User: The target is a large polyvalent protein associated domain-containing protein from the Colletotrichum gloeosporioides species complex: MMPYTRLQPRIIYHTAGFHVLNTDGDVKRQSRLAVQDLRHLFPNSSVTVETVWHGDTAHTVIDIQGGFIDSDRYATAFEIMKDLFMGYSISTSTTELPILVE

The starting binder is a nanobody, numbered sequentially along its chain: QVQLQESGGGLVQPGGSLRLSCAASGFTFNFWLMSWVRQAPGEGREWVSDISGFDSSTFYADSVKGRFTIARDNVKNTLYLLMDSLKSDDTAVYYCARMRLAFPRSVSAATHWGQGTQVTVSS

Structure prediction before any mutation:
């Protein structure tokens, strides 16, 4: 346990994942656009896309791994995803490590 | 919610100058590529200039190069277009646009538009 009585931890994401429910031709095209923008936003991270099956339902999963993903960059990534995948359901996943900032 | 609001347009004589401003809110301004796009009466939208969020690189259409300067203030979340040596051909509605991060120099790359500000160069 770290005694931070005068400091507040700041959350940095180590990974971020975006799951787009349903995979179709439009989702695949928009995924290529999303990866371009995300690689520009996270030049030091690995940005990948894959199809993942949950029963008979396919999800398109775009993952950002490595580097530090601060909250402003994560919010921007989510905004890119919402803009490109309007009308689709998106869920998110993250791996968080609190760090001391001040 | 993304908001873009242009101002600074007006009537000016040939050879004159204007400074356009675009106030931005509802997003992390400094990450995004920002653009000016103009539309003359009866014409389609014409890309004018880009400024990158990361390295502040600037790009200009040939028709305005040397006369217009794009700038941004990431503290005030404001985009500028400094227009010098104005000509009658510069008469248009000027739009502030937020663009996709990776695809500059195209009106089709805009994610959001302002409502525009009119610039009229007399004669």
């Amino acid at each position: 346990m770290m005694p931070y009585t005068r400091l507040q931890p700041r959350i940095i994401y180590h990974t971020a994942g975006f799951h787009v429910l349903n995979t179709d031709g439009d989702v695949k095209r928009q995924s290529r656009l999303a990866v371009q923008d995300l690689r520009h936003l996270f030049p030091n991270s690995s940005v990948t896309v894959e199809t993942v099956w949950h029963g008979d339902t396919a999800h398109t999963v775009i993952d950002i791994q490595g580097g530090f993903i601060d909250s402003d960059r994560y919010a921007t990534a989510f905004e890119i995803m919402k803009d490109l995948f309007m009308g689709y359901s998106i869920s998110t996943s993250t791996t968080e490590l609190p760090i001391l900032v001040e | 919610q993304v908001q873009l609001q242009e101002s600074g347009g007006g009537l000016v004589q040939p050879g004159g100058s204007l400074r356009l401003s675009c106030a931005a809110s509802g997003f992390t301004f400094n990450f995004w590529l920002m653009s000016w796009v103009r539309q003359a009466p009866g014409e389609g939208r014409e890309w004018v200039s880009d400024i990158s969020g990361f390295d502040s690189s600037t790009f200009y259409a040939d028709s305005v190069k040397g006369r217009f300067t794009i700038a941004r203030d990431n503290v005030k979340n404001t985009l500028y277009l400094l227009m010098d040596s104005l000509k009658s051909d510069d008469t248009a509605v000027y739009y502030c646009a937020r663009m996709r991060l990776a695809f500059p120099r195209s009106v089709s790359a805009a994610t959001h538009w302002g409502q525009g500000t009119q610039v009229t160069v007399s004669s």

Where do they meet?

Advisor: At a mostly helical site. The binder's F31 and W32 (CDR1) and F54 (CDR2) cover target L41, D72, R73, T76, E79 and I80. In CDR3, R98 pairs with target E79 and D83, while R100, L101 and A102 gather around target D37. All structures and outcomes here are computed predictions, with nothing measured.

User: Binder T28, in CDR1, only grazes target D72 and T76. Would T28H likely compromise the binder's hold?

Advisor: Unlikely; the hold is predicted to tighten, making this design the current lead. H28 rests against target A75 and E79 and hydrogen-bonds to E79 through both backbone and side chain, which probably anchors the loop.

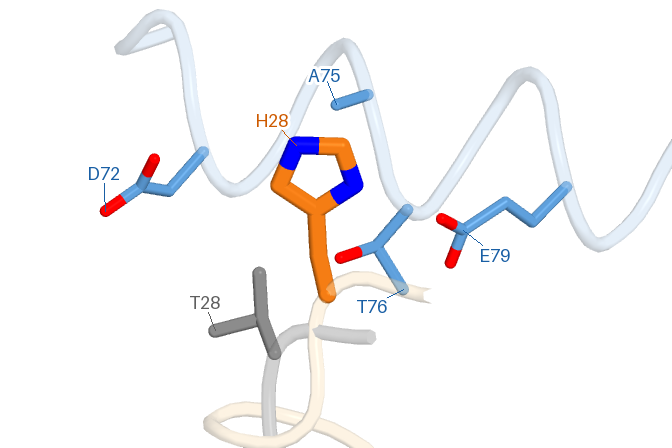
T28H, with the old side chain gray, the new one orange, and target D72, A75, T76 and E79 blue. The close-ups each come from a single predicted structure, whose polar contacts are dashed; the description keeps to bonds found in a majority of the models.

User: Binder F31 contacts target L41, D72, R73 and T76; binder L101 contacts target H40 and L41. Does F31Y with L101V make a weaker binder?

Advisor: Yes, it is predicted to be weaker. Y31 keeps those partners, while V101 trades target L41 for D37 and I80. Valine may be too short, but neither mutation is isolated.

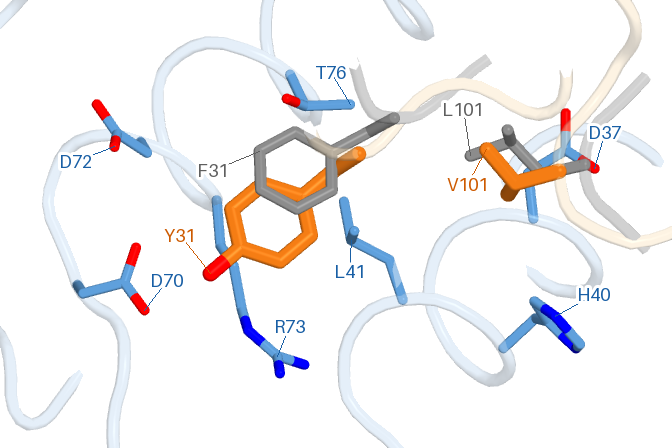
F31Y and L101V beside target D37, H40, L41 and R73.

User: Binder N30, in CDR1, has no stable contact, and L101 lies against target H40 and L41. Rate N30K with L101Y for affinity.

Advisor: Strongly negative, by prediction. K30 has no partner either. Y101 also reaches target T76 and I80, but CDR1 loses some packing on target A75 and R73, so the large ring may crowd that loop.

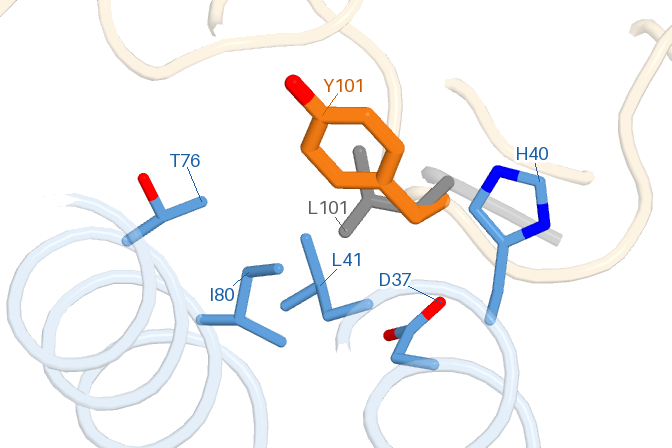
L101Y among target H40, L41, T76 and I80.

User: Is F31Q likely to harm binding, given that ring's contacts with target L41, D72, R73 and T76?

Advisor: Yes, the predicted harm is large. Q31 retains only target D72 and T76. A flexible polar amide probably cannot replace the ring's broad nonpolar face.

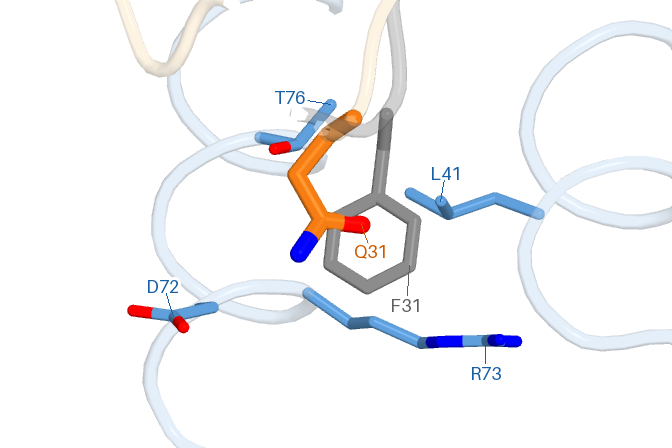
F31Q beside target L41, D72, R73 and T76.

User: N30D with L101I changes the unengaged asparagine and the leucine on target H40 and L41. Is binding predicted to strengthen or weaken?

Advisor: It is predicted to weaken. D30 stays unengaged, I101 merely skims the target, and binder F54 loses target R73. Branching next to the backbone, shared by isoleucine and valine, may fit poorly here.

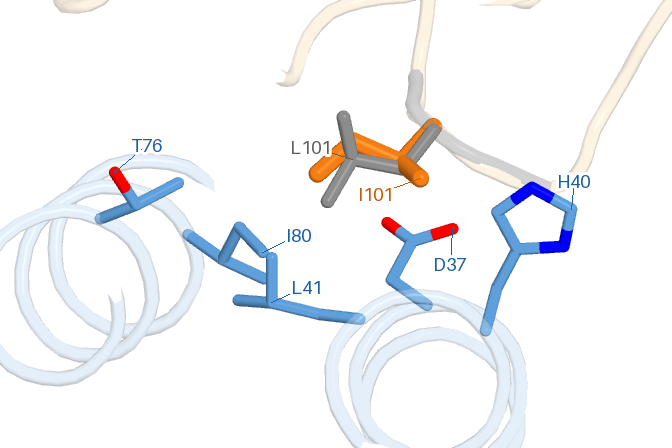
L101I near target D37, H40 and L41.

User: Binder W32 covers target T76, E79 and I80. Binder R100 forms a salt bridge with target D37 and hydrogen bonds with Q36 and the L33 backbone. How does W32Y with R100F alter recognition?

Advisor: Predicted recognition worsens greatly, and no reliable bound arrangement emerges. Shrinking one anchor while removing another's charge may be too much.

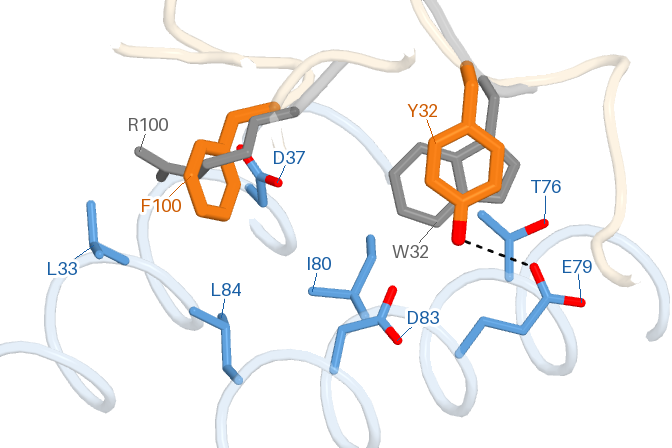
W32Y and R100F with target L33, D37, T76, E79 and I80.

User: Binder F31 spans target L41, D72, R73 and T76, and binder A102 nestles against target Q36 and D37. Would F31Y with A102N compromise the hold?

Advisor: Yes, the modelled hold loosens. Y31 hydrogen-bonds to target R73 but leaves T76, and binder H28 stops packing against target E79. N102 keeps only a backbone bond to target D37, suggesting that asparagine fits badly.

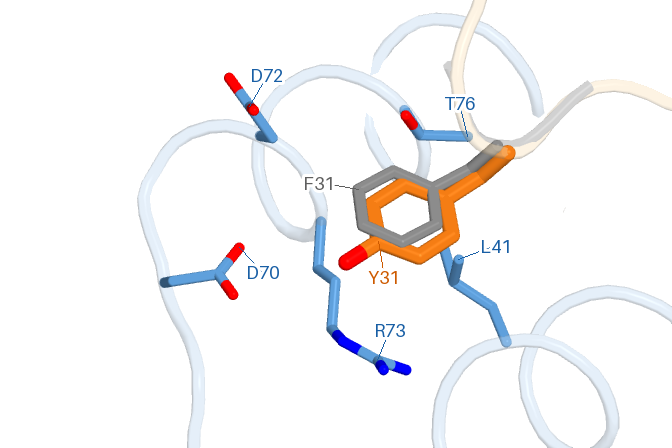
F31Y near target L41, D72, R73 and T76.

User: Does R100H, replacing the arginine that grips target L33, Q36 and D37, make a weaker binder?

Advisor: Yes, weaker in the prediction. H100 hydrogen-bonds to target D37 and touches L84, and binder F103 meets target L33. These probably cannot make up for the salt bridge, lost with a shorter, mostly neutral side chain.

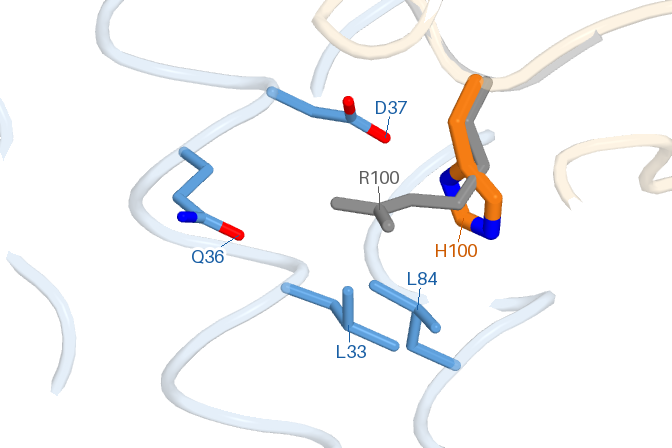
R100H with target L33, Q36, D37 and L84.

User: Binder F54 leans on target H40, L41 and R73. Rate F54I as positive, negative or null for affinity.

Advisor: Positive, by prediction, so F54I joins T28H in the current lead. I54 only brushes those same residues, so the contacts do not explain the gain.

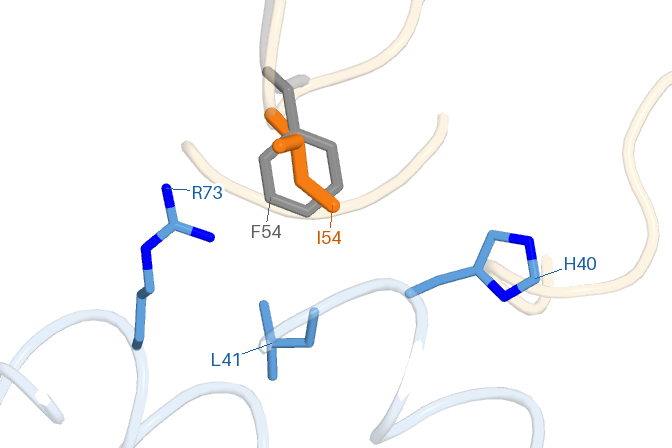
F54I beside target H40, L41 and R73.

User: Binder H28 holds target A75 and E79, and F31 still covers target L41, D72, R73 and T76. Is H28T with F31Y likely to be harmful?

Advisor: No, it is expected to be beneficial, and both mutations enter the current lead. The restored T28 keeps the hydrogen bonds to target E79 and lies against D72 and A75. Y31 adds a hydrogen bond to target D70, and binder N30 gains one to target D72. The tyrosine hydroxyl may help, though the earlier F31Y designs suggest that any benefit depends on the accompanying residues.

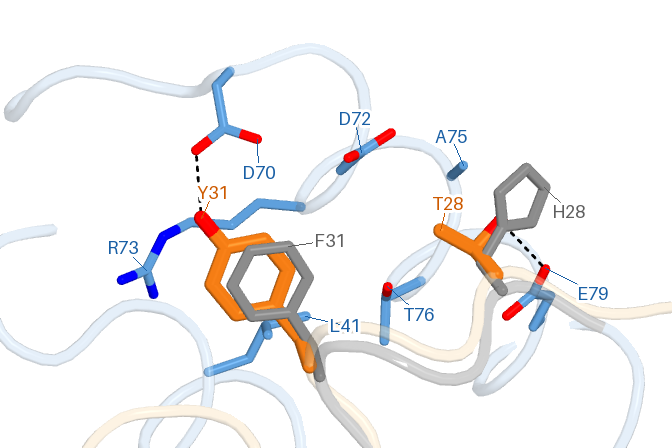
H28T and F31Y with target D70, D72, A75 and E79.

User: N30L with Y31E replaces the residues now bonded to target D72 and D70. Should binding strengthen or weaken?

Advisor: It is predicted to weaken sharply, with no dependable placement of the binder. Leucine's side chain cannot hydrogen-bond, and glutamate may be repelled by those two aspartates.

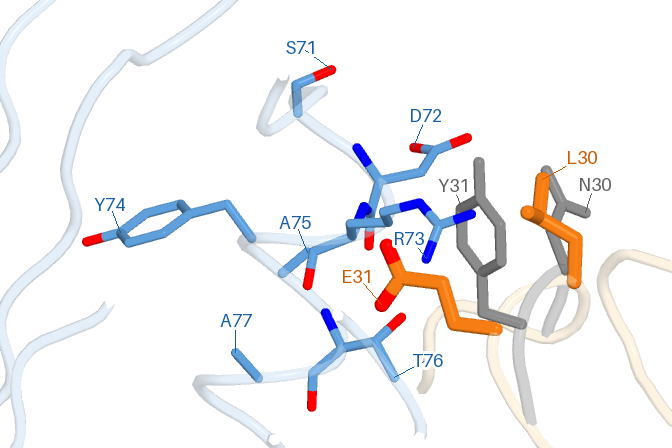
N30L and Y31E overlaid on the current lead's pose, near target D72, R73 and T76.

User: Binder R100 engages target L33 and D37, while A109, also in CDR3, has no lasting contact. How does R100T with A109S alter recognition?

Advisor: Computed recognition becomes far worse, and the binder's position is uncertain. The likelier cause is threonine, which lacks arginine's reach and charge.

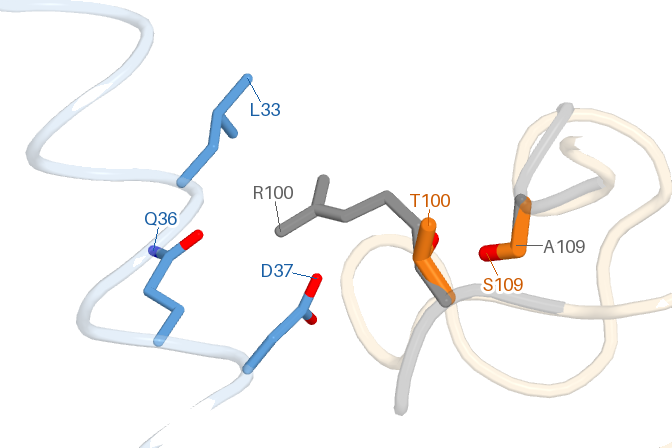
R100T and A109S overlaid on the current lead's pose, with target L33, Q36 and D37.

User: Would A102S, at the alanine against target Q36 and D37, compromise the hold?

Advisor: Yes, a looser hold is expected. S102 swaps packing on target D37 for an extra hydrogen bond to it, and binder F103 loses target Q36. The bond may not repay the cost of stripping water from a hydroxyl.

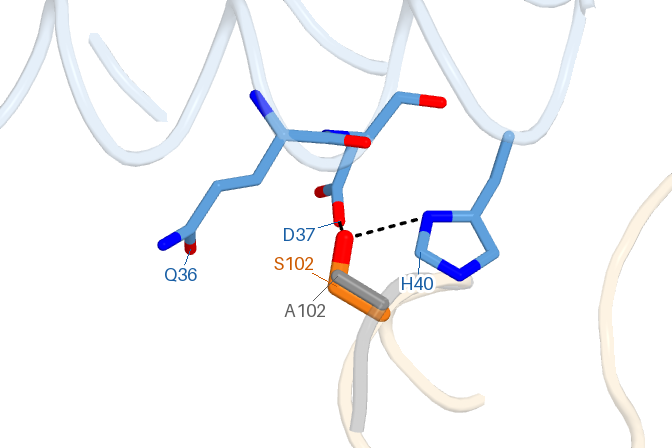
A102S beside target Q36, D37 and H40.

User: In CDR3, F103 touches target Q36 and A109 has no regular partner. Does F103M with A109G make a weaker binder?

Advisor: Not weaker; predicted stronger, in fact, and both join the current lead. Neither new residue contacts the target consistently, so the contacts offer no explanation. A change in loop shape or flexibility is possible.

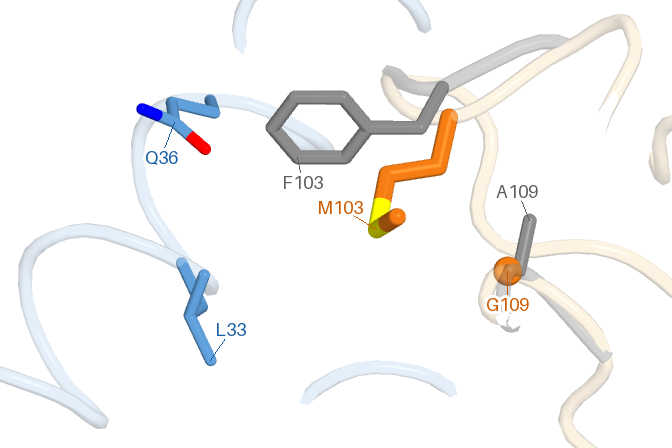
F103M and A109G with target L33 and Q36.

User: Binder W32 lies across target T76, E79 and I80, hydrogen-bonding to E79. Rate W32Y alone for affinity.

Advisor: Negative, according to the prediction. Y32 keeps the bond but loses target I80. Binder T28 loses target A75, although L101 gains packing on target D37. The smaller ring probably fills this surface less well.

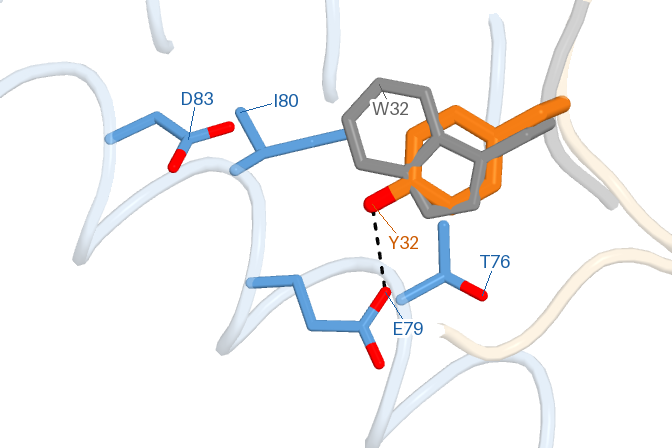
W32Y beside target T76, E79 and I80.

User: Is W32Y likely to be harmful alongside S57T, at a CDR2 position with no stable contact?

Advisor: Yes, it is predicted to be very harmful. The contacts shift as with W32Y alone, and binder N30 also loses its bond to target D72. T57 stays unengaged, so any effect it has is presumably indirect.

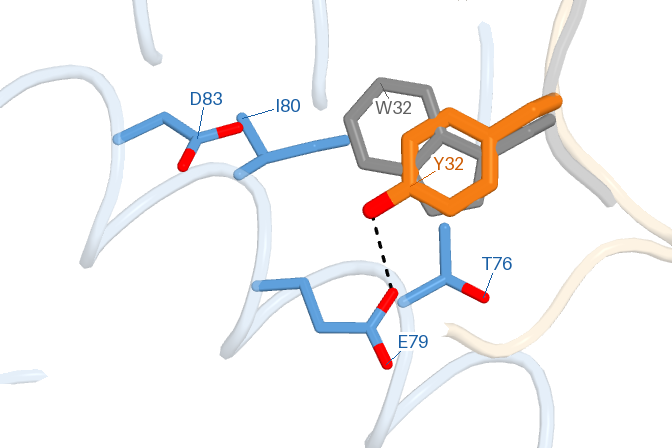
W32Y with target T76, E79, I80 and D83.

User: Binder T111, in CDR3, grazes target D83. Does T111Y with W32Y strengthen or weaken binding?

Advisor: Predicted binding weakens greatly. Y111 still only grazes target D83, and Y32 keeps just its T76 contact and E79 bond. CDR1 also loses contacts with target D70, D72 and A75, suggesting that the loop sits less well.

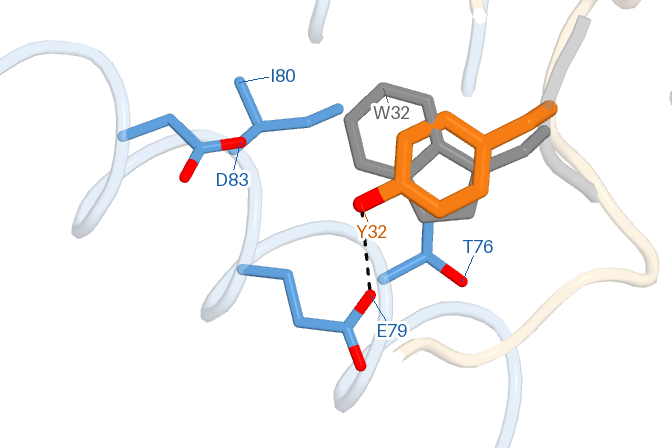
W32Y near target T76, E79, I80 and D83.

User: Binder T28 rests on target D72 and A75 and bonds to E79. How does T28N with W32Y alter recognition?

Advisor: Modelled recognition is much worse. N28 contacts only target E79. Y32 retains target T76, I80 and the E79 bond, but binder N30 and Y31 lose their bonds to target D72 and D70. Losing I80 is therefore not the whole story for W32Y; tryptophan may help position all of CDR1.

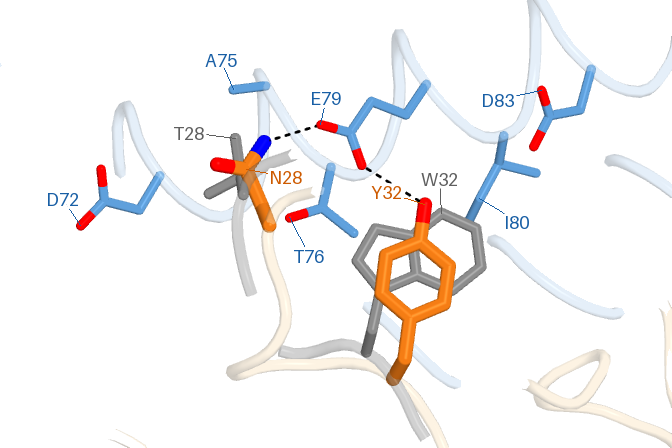
T28N and W32Y with target D72, A75, T76, E79 and I80.

User: Which design ranks best overall?

Advisor: The one carrying F31Y, F54I, F103M and A109G, predicted to bind far better than the start: QVQLQESGGGLVQPGGSLRLSCAASGFTFNYWLMSWVRQAPGEGREWVSDISGIDSSTFYADSVKGRFTIARDNVKNTLYLLMDSLKSDDTAVYYCARMRLAMPRSVSGATHWGQGTQVTVSS

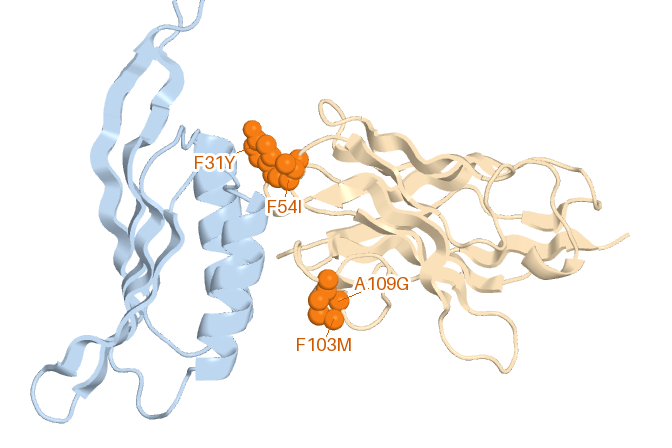
The final complex, with the target pale blue, the binder pale orange, and side chains that differ from the start as orange spheres.

User: What does this target want from a binder?

Advisor: The predictions favor broad rings on its helices and polar partners for its acidic residues. In CDR1, that means W32 over target T76, E79 and I80, and an aromatic residue at 31, where tyrosine can reach target D70. Binder T28 and N30 add hydrogen bonds to target E79 and D72.

In CDR3, they favor R100 against target D37, L101 on target H40 and L41, and a small, nonpolar A102. Binder R98 pairs with target D83 but is never varied. I54 and the M103 and G109 pair are preferred in the binder for unclear reasons.

The predictions argue against a smaller ring at binder position 32, a nonaromatic polar residue at 31, losing the charge at 100, and polar side chains at 102. Replacing L101 also looks unfavorable, although that evidence comes only from paired mutations.